# Interface mutations in a minibinder against a DarT domain-containing protein

The starting design was an 82-residue, three-helix minibinder that lay against a DarT domain-containing protein from Bacillales, mainly through its second and third helices and its C-terminal tail. Every structure and outcome described here came from computational prediction rather than laboratory measurement.

Target sequence: MKLYHFSENPDIQRFVPRQLPYRLHEPAMVWAIDERRACNYYFPRDCPRVCFWTEAETTAEDRERFFGFSRASHIVAVEAGWLDRIRDAKLYRYAFEPGPFESYDGNAGYYVARHEVEPASVERVDDCLGLLAAAGVEVRVTPSLHPLKEALPASTVNFSMIRMANARPEP

Starting design: MDEKEKILKKLIKMIKKAFVEYKKGKISAPSFLEFANELLSLIFELIREMRKEGEKPDKELVREVFELKEEFDEIPEDFLRQ

A model of the two together, with the target as the first chain:
């Protein structure tokens, strides 16, 4: 199993634990995400997106309501206004062996290392939509994320909503 | 009916208290997210149960829960991109 980290920098040889500027008391860490959730990050920085997927407890009604005829188990919805930026995005996906990392939440898929970690490999991602398609993830390009934002919380579908402050305003 | 809403309020209060401690740097981001996501799972299950029984959870409480989840979903973005 591989763990992933993302950057616009192609030349990272070692990931040194770092602190975010607004978290100065927190120990420095290298963060990685597992393959299952990595697809939520195949996007330019700050791209608003609603990611949702089925779980064992997802009802047939909710499966039909949110997935319809789709055979995907994981969907990422983005707004039409971001489509050009998504198509033009260039990023690097760094892969790690899991050994140096500690699992913090299997559902969320986050892992941290408290020491320097060398990546096992790096892949240039210059076709985010292609990588999502190859992973079996359905991408929905929609005029507004607001309807999904309102509907998902009442459902049995699991979800993550990222950078929603950059989405179109509510009507 | 009133009892489930009291539990919902208690769970939200627990998350908010932990979030304040996280913002102060007293709880690490991974530890906070593990705790918060566990409590959010309980909150969503409770909301589903209330709706299945024909009860309507307070709209303001539901909105507050999802505003918190939205904030928590932002935390990994900065850590996962160097």
């Amino acid at each position: 199993m591989k763990l992933y980290h993302f950057s616009e920098n192609p030349d990272i040889q070692r990931f040194v634990p770092r602190q975010l500027p607004y978290r100065l008391h927190e120990p420095a860490m290298v963060w990685a995400i597992d393959e299952r959730r990595a697809c939520n990050y195949y996007f330019p920085r700050d791209c608003p997106r609603v990611c949702f997927w089925t779980e064992a407890e997802t009802t047939a009604e909710d499966r039909e309501r949110f997935f319809g005829f789709s055979r995907a188990s994981h969907i990422v919805a983005v707004e039409a206004g971001w489509l050009d930026r998504i198509r033009d995005a260039k990023l690097y996906r760094y892969a790690f062996e899991p050994g140096p990392f500690e699992s913090y939440d299997g559902n969320a898929g986050y892992y941290v290392a408290r020491h320097e970690v060398e990546p096992a490999s790096v892949e240039r991602v210059d076709d985010c939509l292609g990588l999502l398609a190859a992973a079996g993830v359905e991408v929905r390009v929609t005029p507004s994320l607001h309807p999904l934002k309102e509907a998902l919380p009442a459902s049995t579908v699991n979800f993550s909503m990222i950078r929603m402050a950059n989405a179109r305003p509510e009507p | 009916m009133d009892e489930k809403e009291k539990i919902l309020k208690k769970l939200i209060k627990m998350i908010k208290k932990a979030f304040v401690e996280y913002k102060k740097g007293k709880i690490s981001a991974p530890s906070f997210l593990e705790f918060a996501n566990e409590l959010l799972s309980l909150i969503f299950e409770l909301i589903r149960e209330m709706r299945k029984e024909g009860e309507k959870p307070d709209k303001e409480l539901v909105r507050e829960v999802f505003e918190l989840k939205e904030e928590f979903d932002e935390i990994p973005e900065d850590f996962l991109r160097q």

On binder helix 2, Ala29, Pro30 and Leu33 covered an aromatic patch formed by target Trp31, Tyr104 and Tyr110. On helix 3, binder Glu70, Glu74, Glu77 and Asp78 formed salt bridges with target Lys149, Arg49 or Arg163. Binder Leu80 and Gln82 made backbone hydrogen bonds to the target strand around Phe6.

## The acidic face of helix 3 and its surroundings

The predicted outcome of D73E was a less stable complex than the starting design. Asp73 had hydrogen-bonded to target Ser160 and the Met161 backbone, whereas glutamate only rested against them. The extra methylene probably pushed the carboxylate out of bonding position.

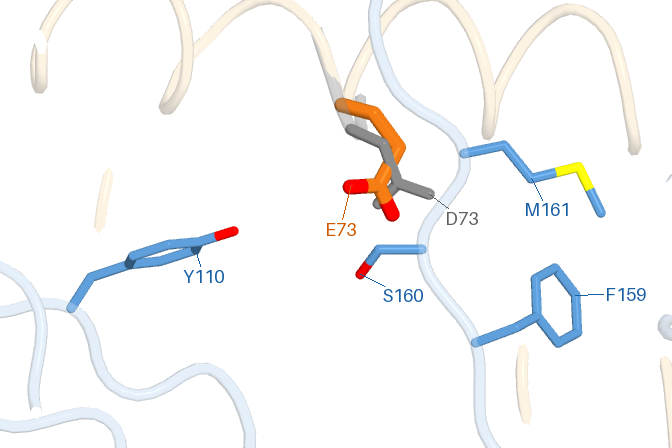
D73E beside target Ser160 and Met161, with the old side chain in gray, the new one in orange and target residues in blue. Each close-up shows one of several predicted models, with close polar atoms joined by dashes; some don't hold up in repeat predictions, and the text doesn't count them.

On a first computed look, R48Y seemed to hurt binding. This helix 2 residue traded contact with target Thr156 for Ala154, while binder Tyr22 and Asn37 lost hydrogen bonds to target Arg23 and Asp105, respectively. Those distant losses may have outweighed the new packing.

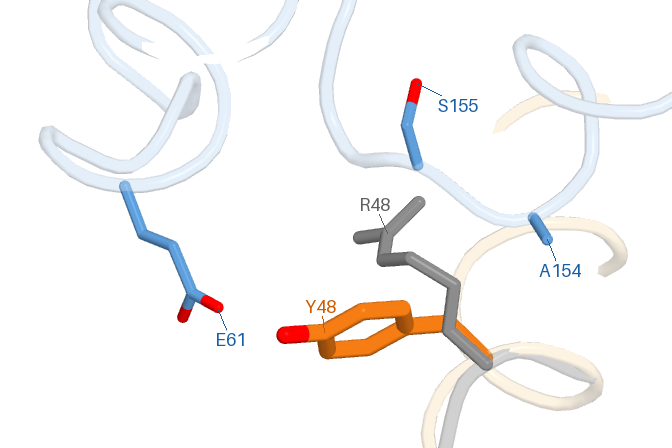
R48Y near target Ala154 and Ser155, with the old binder superposed on the new pose.

Following E77L, the complex showed impaired predicted binding. Glu77 had formed a salt bridge with target Arg49 and a hydrogen bond to the Asp46 backbone; leucine only touched target Tyr41. These polar bonds apparently mattered more than any repulsion from the Asp46 carboxylate.

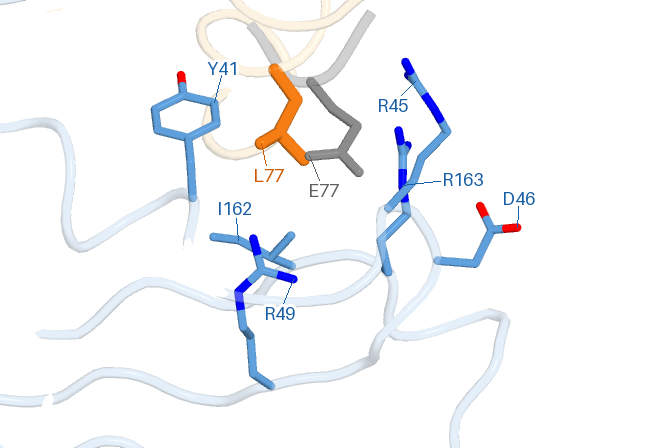
E77L among target Tyr41, Asp46 and Arg49.

The next design modeled E74K+D78A, which appeared to impair binding severely. Both original acids had paired with target Arg163, so reversing one charge and removing the other plausibly disrupted that site. The mutant could not be placed reliably, and neither mutation could be blamed individually.

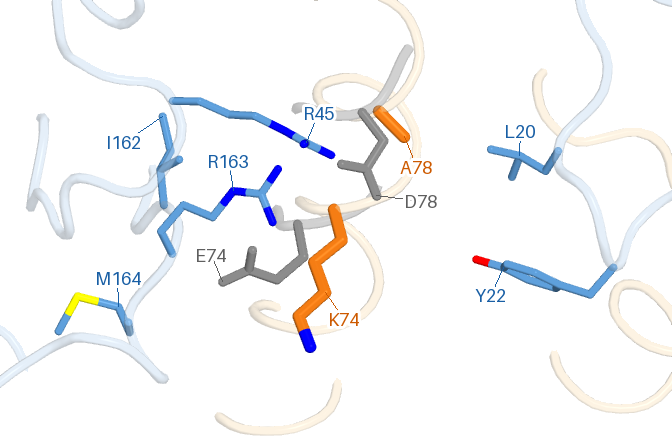
E74K+D78A with target Leu20, Tyr22 and Arg163.

For P57V+E74D, the computed outcome was a more stable complex, and this became the working design. Loop position 57 made no persistent target contact as either residue. Asp74 kept the salt bridge and backbone hydrogen bond with target Arg163, while binder Phe44 gained packing against target Phe159. The shorter acid evidently still fitted, but the contacts did not reveal which mutation helped.

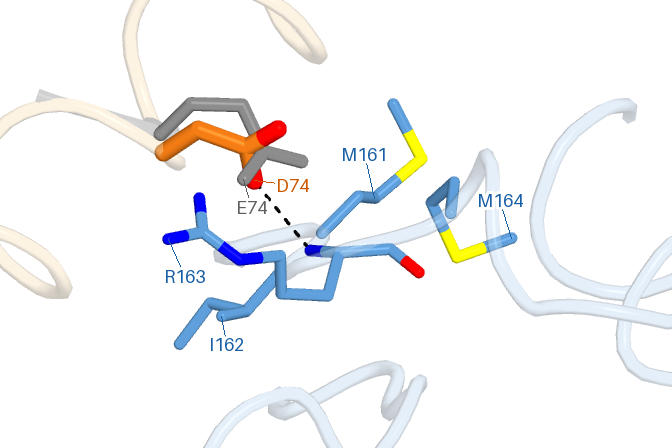
E74D beside target Arg163 and Met164.

## The aromatic patch and the flanks of the interface

A computed assessment of F79L suggested that it hurt binding. At this helix 3 position, leucine retained the contacts with target Arg18, Leu20 and Trp31. The contacts alone therefore explained little, although a broad phenyl ring may cover the tryptophan better than a branched side chain.

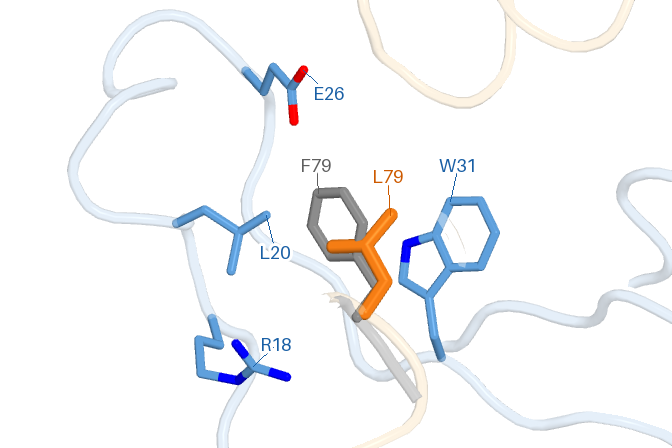
F79L beside target Arg18, Leu20 and Trp31.

Following S28Y, the complex showed improved predicted binding, and the mutation joined the working design. Ser28, in the loop before helix 2, had touched only target Glu26. Tyrosine also reached target Pro27, Met29 and Tyr104 and hydrogen-bonded to Arg114. A large ring with a polar tip probably suited this mixed surface.

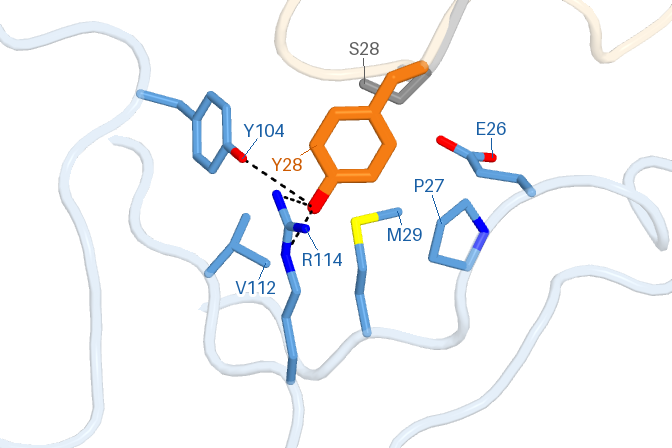
S28Y among target Pro27, Met29, Tyr104 and Arg114.

When Y22W+D73R was modeled, it appeared to impair binding greatly. On helix 1, binder Trp22 stayed against target Arg23 but lost a backbone hydrogen bond to it. Arg73 left target Ser160 and bonded to Asn158, Phe159 and Met161. Those bonds did not rescue the design, though the cost could not be divided between the mutations.

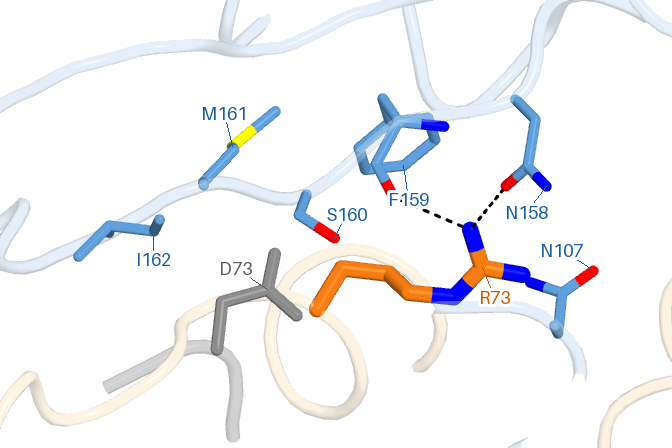
D73R beside target Asn158, Phe159, Ser160 and Met161.

The predicted outcome of R48Y, now alongside S28Y+P57V+E74D, was a far more stable complex, which became the working design. Arg48 had contacted target Ala154, Ser155 and Thr156, whereas tyrosine touched only Ala154. Elsewhere, binder Tyr22 shifted from target Arg23 to Glu26 and Met29. Local contacts did not explain the gain. Because the same mutation had hurt the starting design, its effect probably depended on how the whole binder settled.

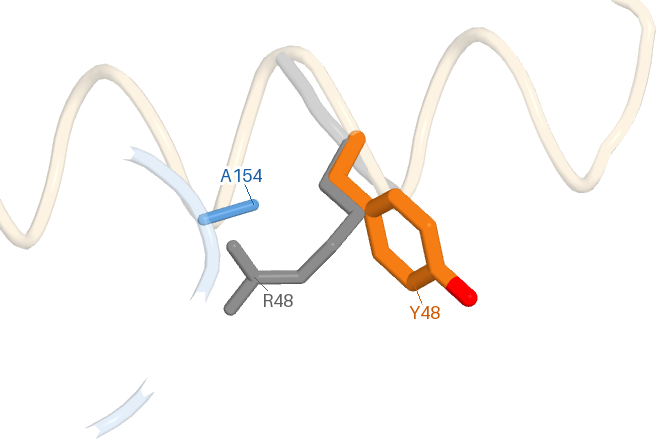
R48Y beside target Ala154, with the old binder superposed on the new pose.

On computed inspection, L33Y seemed to hurt binding badly. Leu33 had nestled against target Trp31 and Tyr110, but tyrosine turned to Tyr104 and hydrogen-bonded to Asp105. The ring may have been too bulky for the original site, and the new bond a poor substitute for hydrophobic packing.

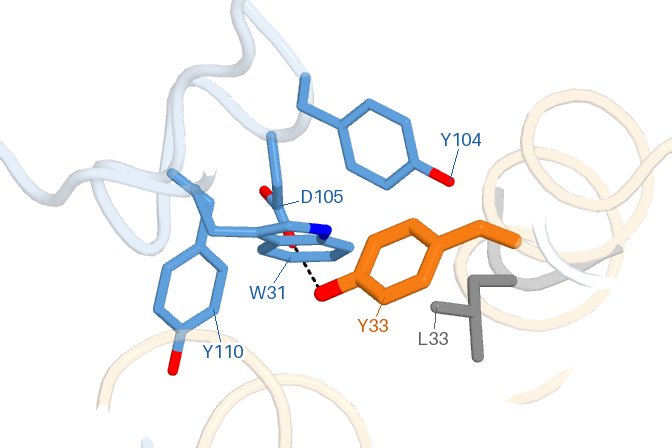
L33Y among target Trp31, Tyr104, Asp105 and Tyr110, with the old binder superposed on the new pose.

Following R51K, predicted binding was essentially unchanged, and the mutation was not retained. In this background, neither side chain at this helix 2 position engaged the target consistently, which probably explained why one basic residue could replace another.

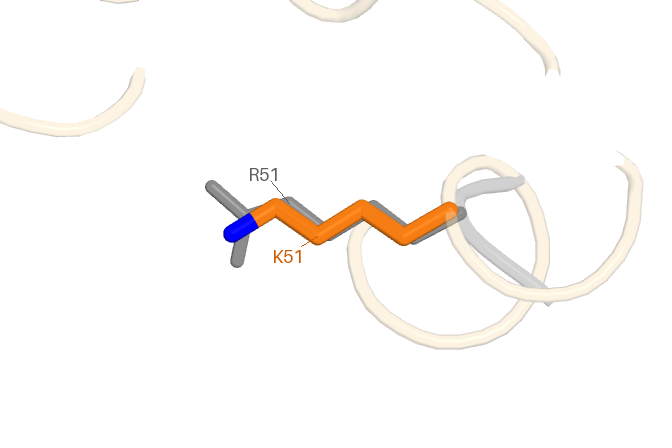
R51K, with no target residue near enough to be drawn.

## The end of helix 3, the tail and the helix 1–2 junction

Modeling P76M+F79L indicated impaired binding. Met76 kept contact with target Tyr110 but lost Trp31. Leu79 kept target Trp31 and gained a backbone hydrogen bond to Arg18, but lost Leu20 and Met29. Thinner hydrophobic packing was a plausible cause, although this design did not separate the two mutations.

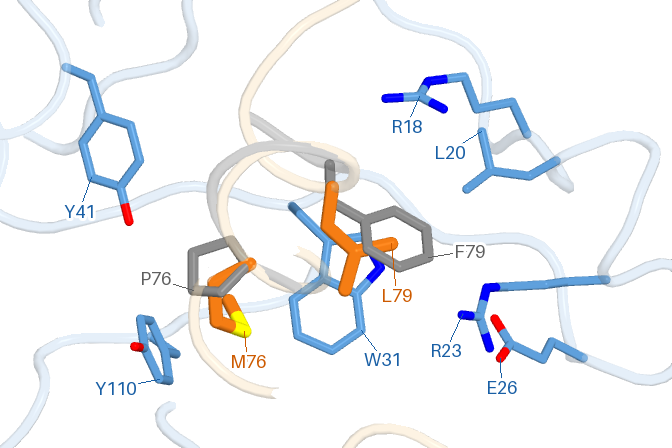
P76M+F79L near target Leu20, Trp31 and Tyr110.

The computed outcome of E77L in the working design was a much less stable complex. Leucine lay against target Tyr41 and Arg163 but again forfeited the bonds to Arg49 and the Asp46 backbone. Losses in two backgrounds suggested that this site favored a carboxylate.

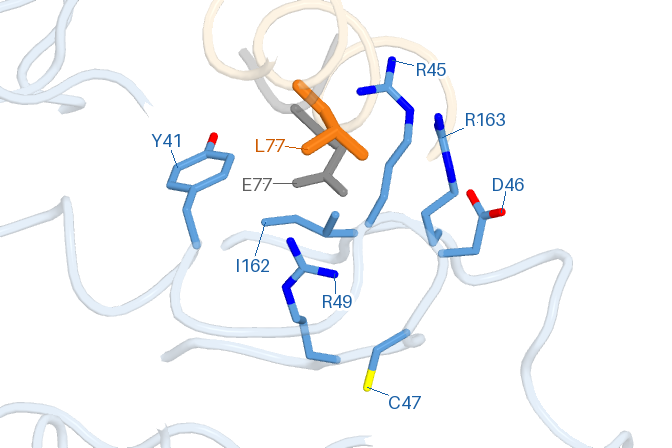
E77L among target Tyr41, Asp46, Arg49 and Arg163.

Judged by prediction, K23E seemed to hurt binding severely. Lys23, on helix 1, had leaned on target His25, while glutamate found no lasting partner. Repulsion from target Glu26 may have contributed, but one lost local contact hardly explained so large an effect.

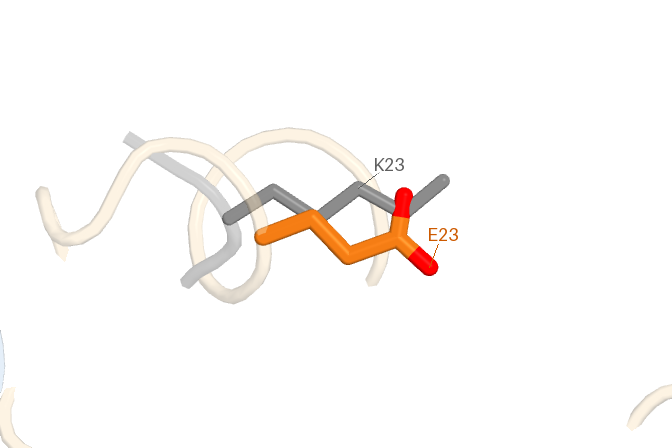
K23E, with the old binder superposed on the new pose and no target residue near enough to be drawn.

Following R81S, the complex showed greatly impaired predicted binding. Arg81, in the tail, had hydrogen-bonded to the backbones of target Tyr41 and Phe43 and lain along Arg45. Serine made only a backbone hydrogen bond to target Arg18. Arginine's reach and multiple donors apparently outweighed its proximity to the positive target Arg49.

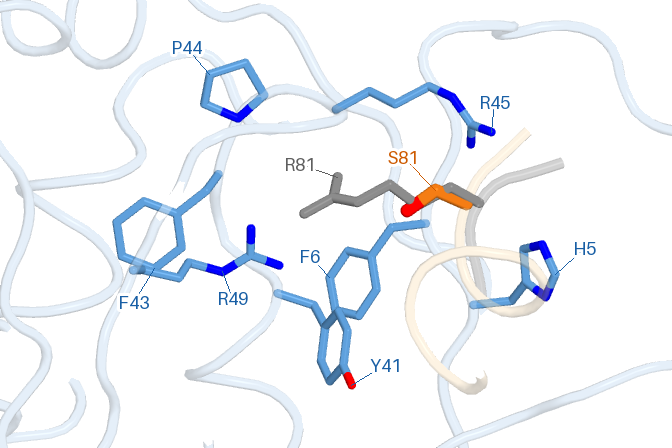
R81S near target Tyr41, Phe43, Arg45 and Arg49.

As modeled, A29S appeared to impair binding. Ala29 had sat against target Trp31, whereas serine hydrogen-bonded to Arg23 and Glu26, and binder Tyr22 lost its contacts with target Glu26 and Met29. The hydroxyl may have drawn this region into a less favorable arrangement.

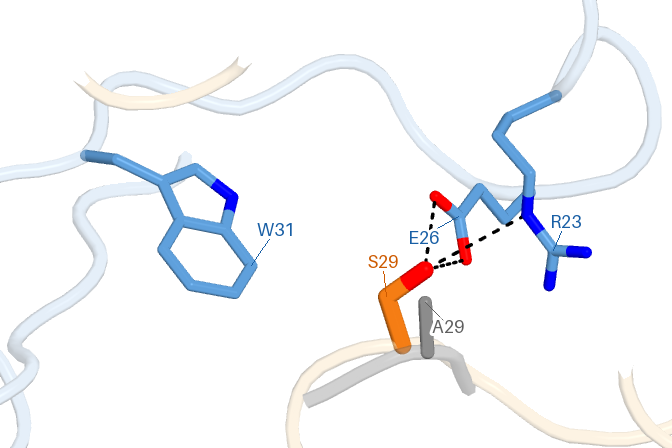
A29S near target Arg23, Glu26 and Trp31, with the old binder superposed on the new pose.

For P30E, the predicted outcome was strong destabilization of the complex. Glutamate kept proline's contacts with target Tyr104 and Val112 and added Trp31, but lost Tyr110 and Tyr111. A flexible, charged side chain probably suited this aromatic surface less well than a compact, rigid ring.

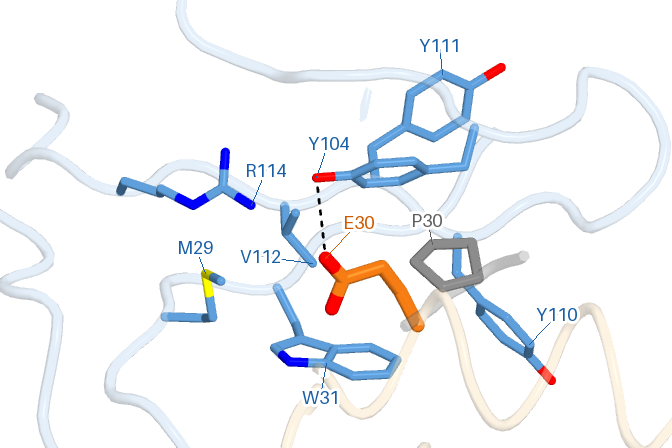
P30E among target Trp31, Tyr104, Tyr110, Tyr111 and Val112.

A computed look at P76M alone suggested that it hurt binding severely, more than it had together with F79L. Pro76 had bridged target Trp31 and Tyr110, while methionine reached only Tyr110. Proline may also have shaped the end of helix 3. The contacts did not explain why the double mutant suffered less.

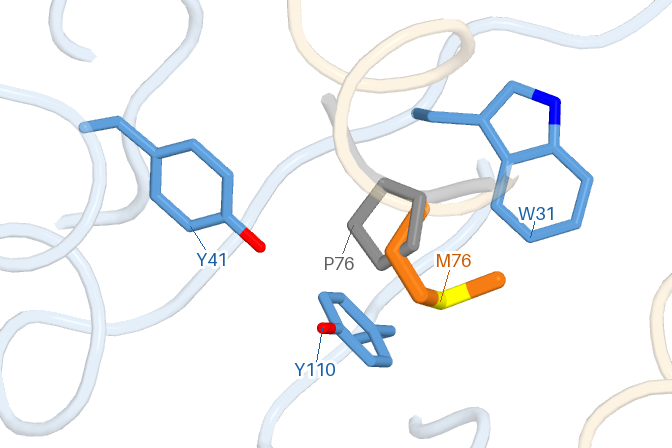
P76M beside target Trp31, Tyr41 and Tyr110.

## The interface as a whole

The best design carried S28Y+R48Y+P57V+E74D. It was predicted to bind far better than the starting design, with a confidently modeled interface.

Final design: MDEKEKILKKLIKMIKKAFVEYKKGKIYAPSFLEFANELLSLIFELIYEMRKEGEKVDKELVREVFELKEEFDDIPEDFLRQ

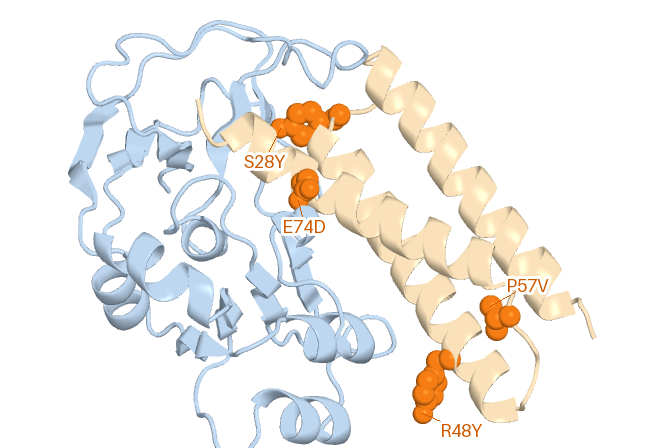
The final complex, with the target in pale blue, the binder in pale orange and side chains that differ from the start as orange spheres.

The predictions favored close nonpolar packing on target Trp31, Tyr104 and Tyr110, supplied by binder Ala29, Pro30, Leu33, Pro76 and Phe79, with Tyr28 extending the covered surface. They also favored acids along binder helix 3: aspartate at 73 for target Ser160 and Met161, glutamate at 77 for target Arg49, and probably acids at 74 and 78 for target Arg163. Long basic side chains were preferred at binder positions 23 and 81. Binder Tyr48 helped in only one of two backgrounds, and Val57 and Asp74 were never assessed separately.

By these predictions, a binder should avoid polar or oversized replacements within the aromatic patch, removal or reversal of the interface charges, and trading hydrophobic packing for additional hydrogen bonds.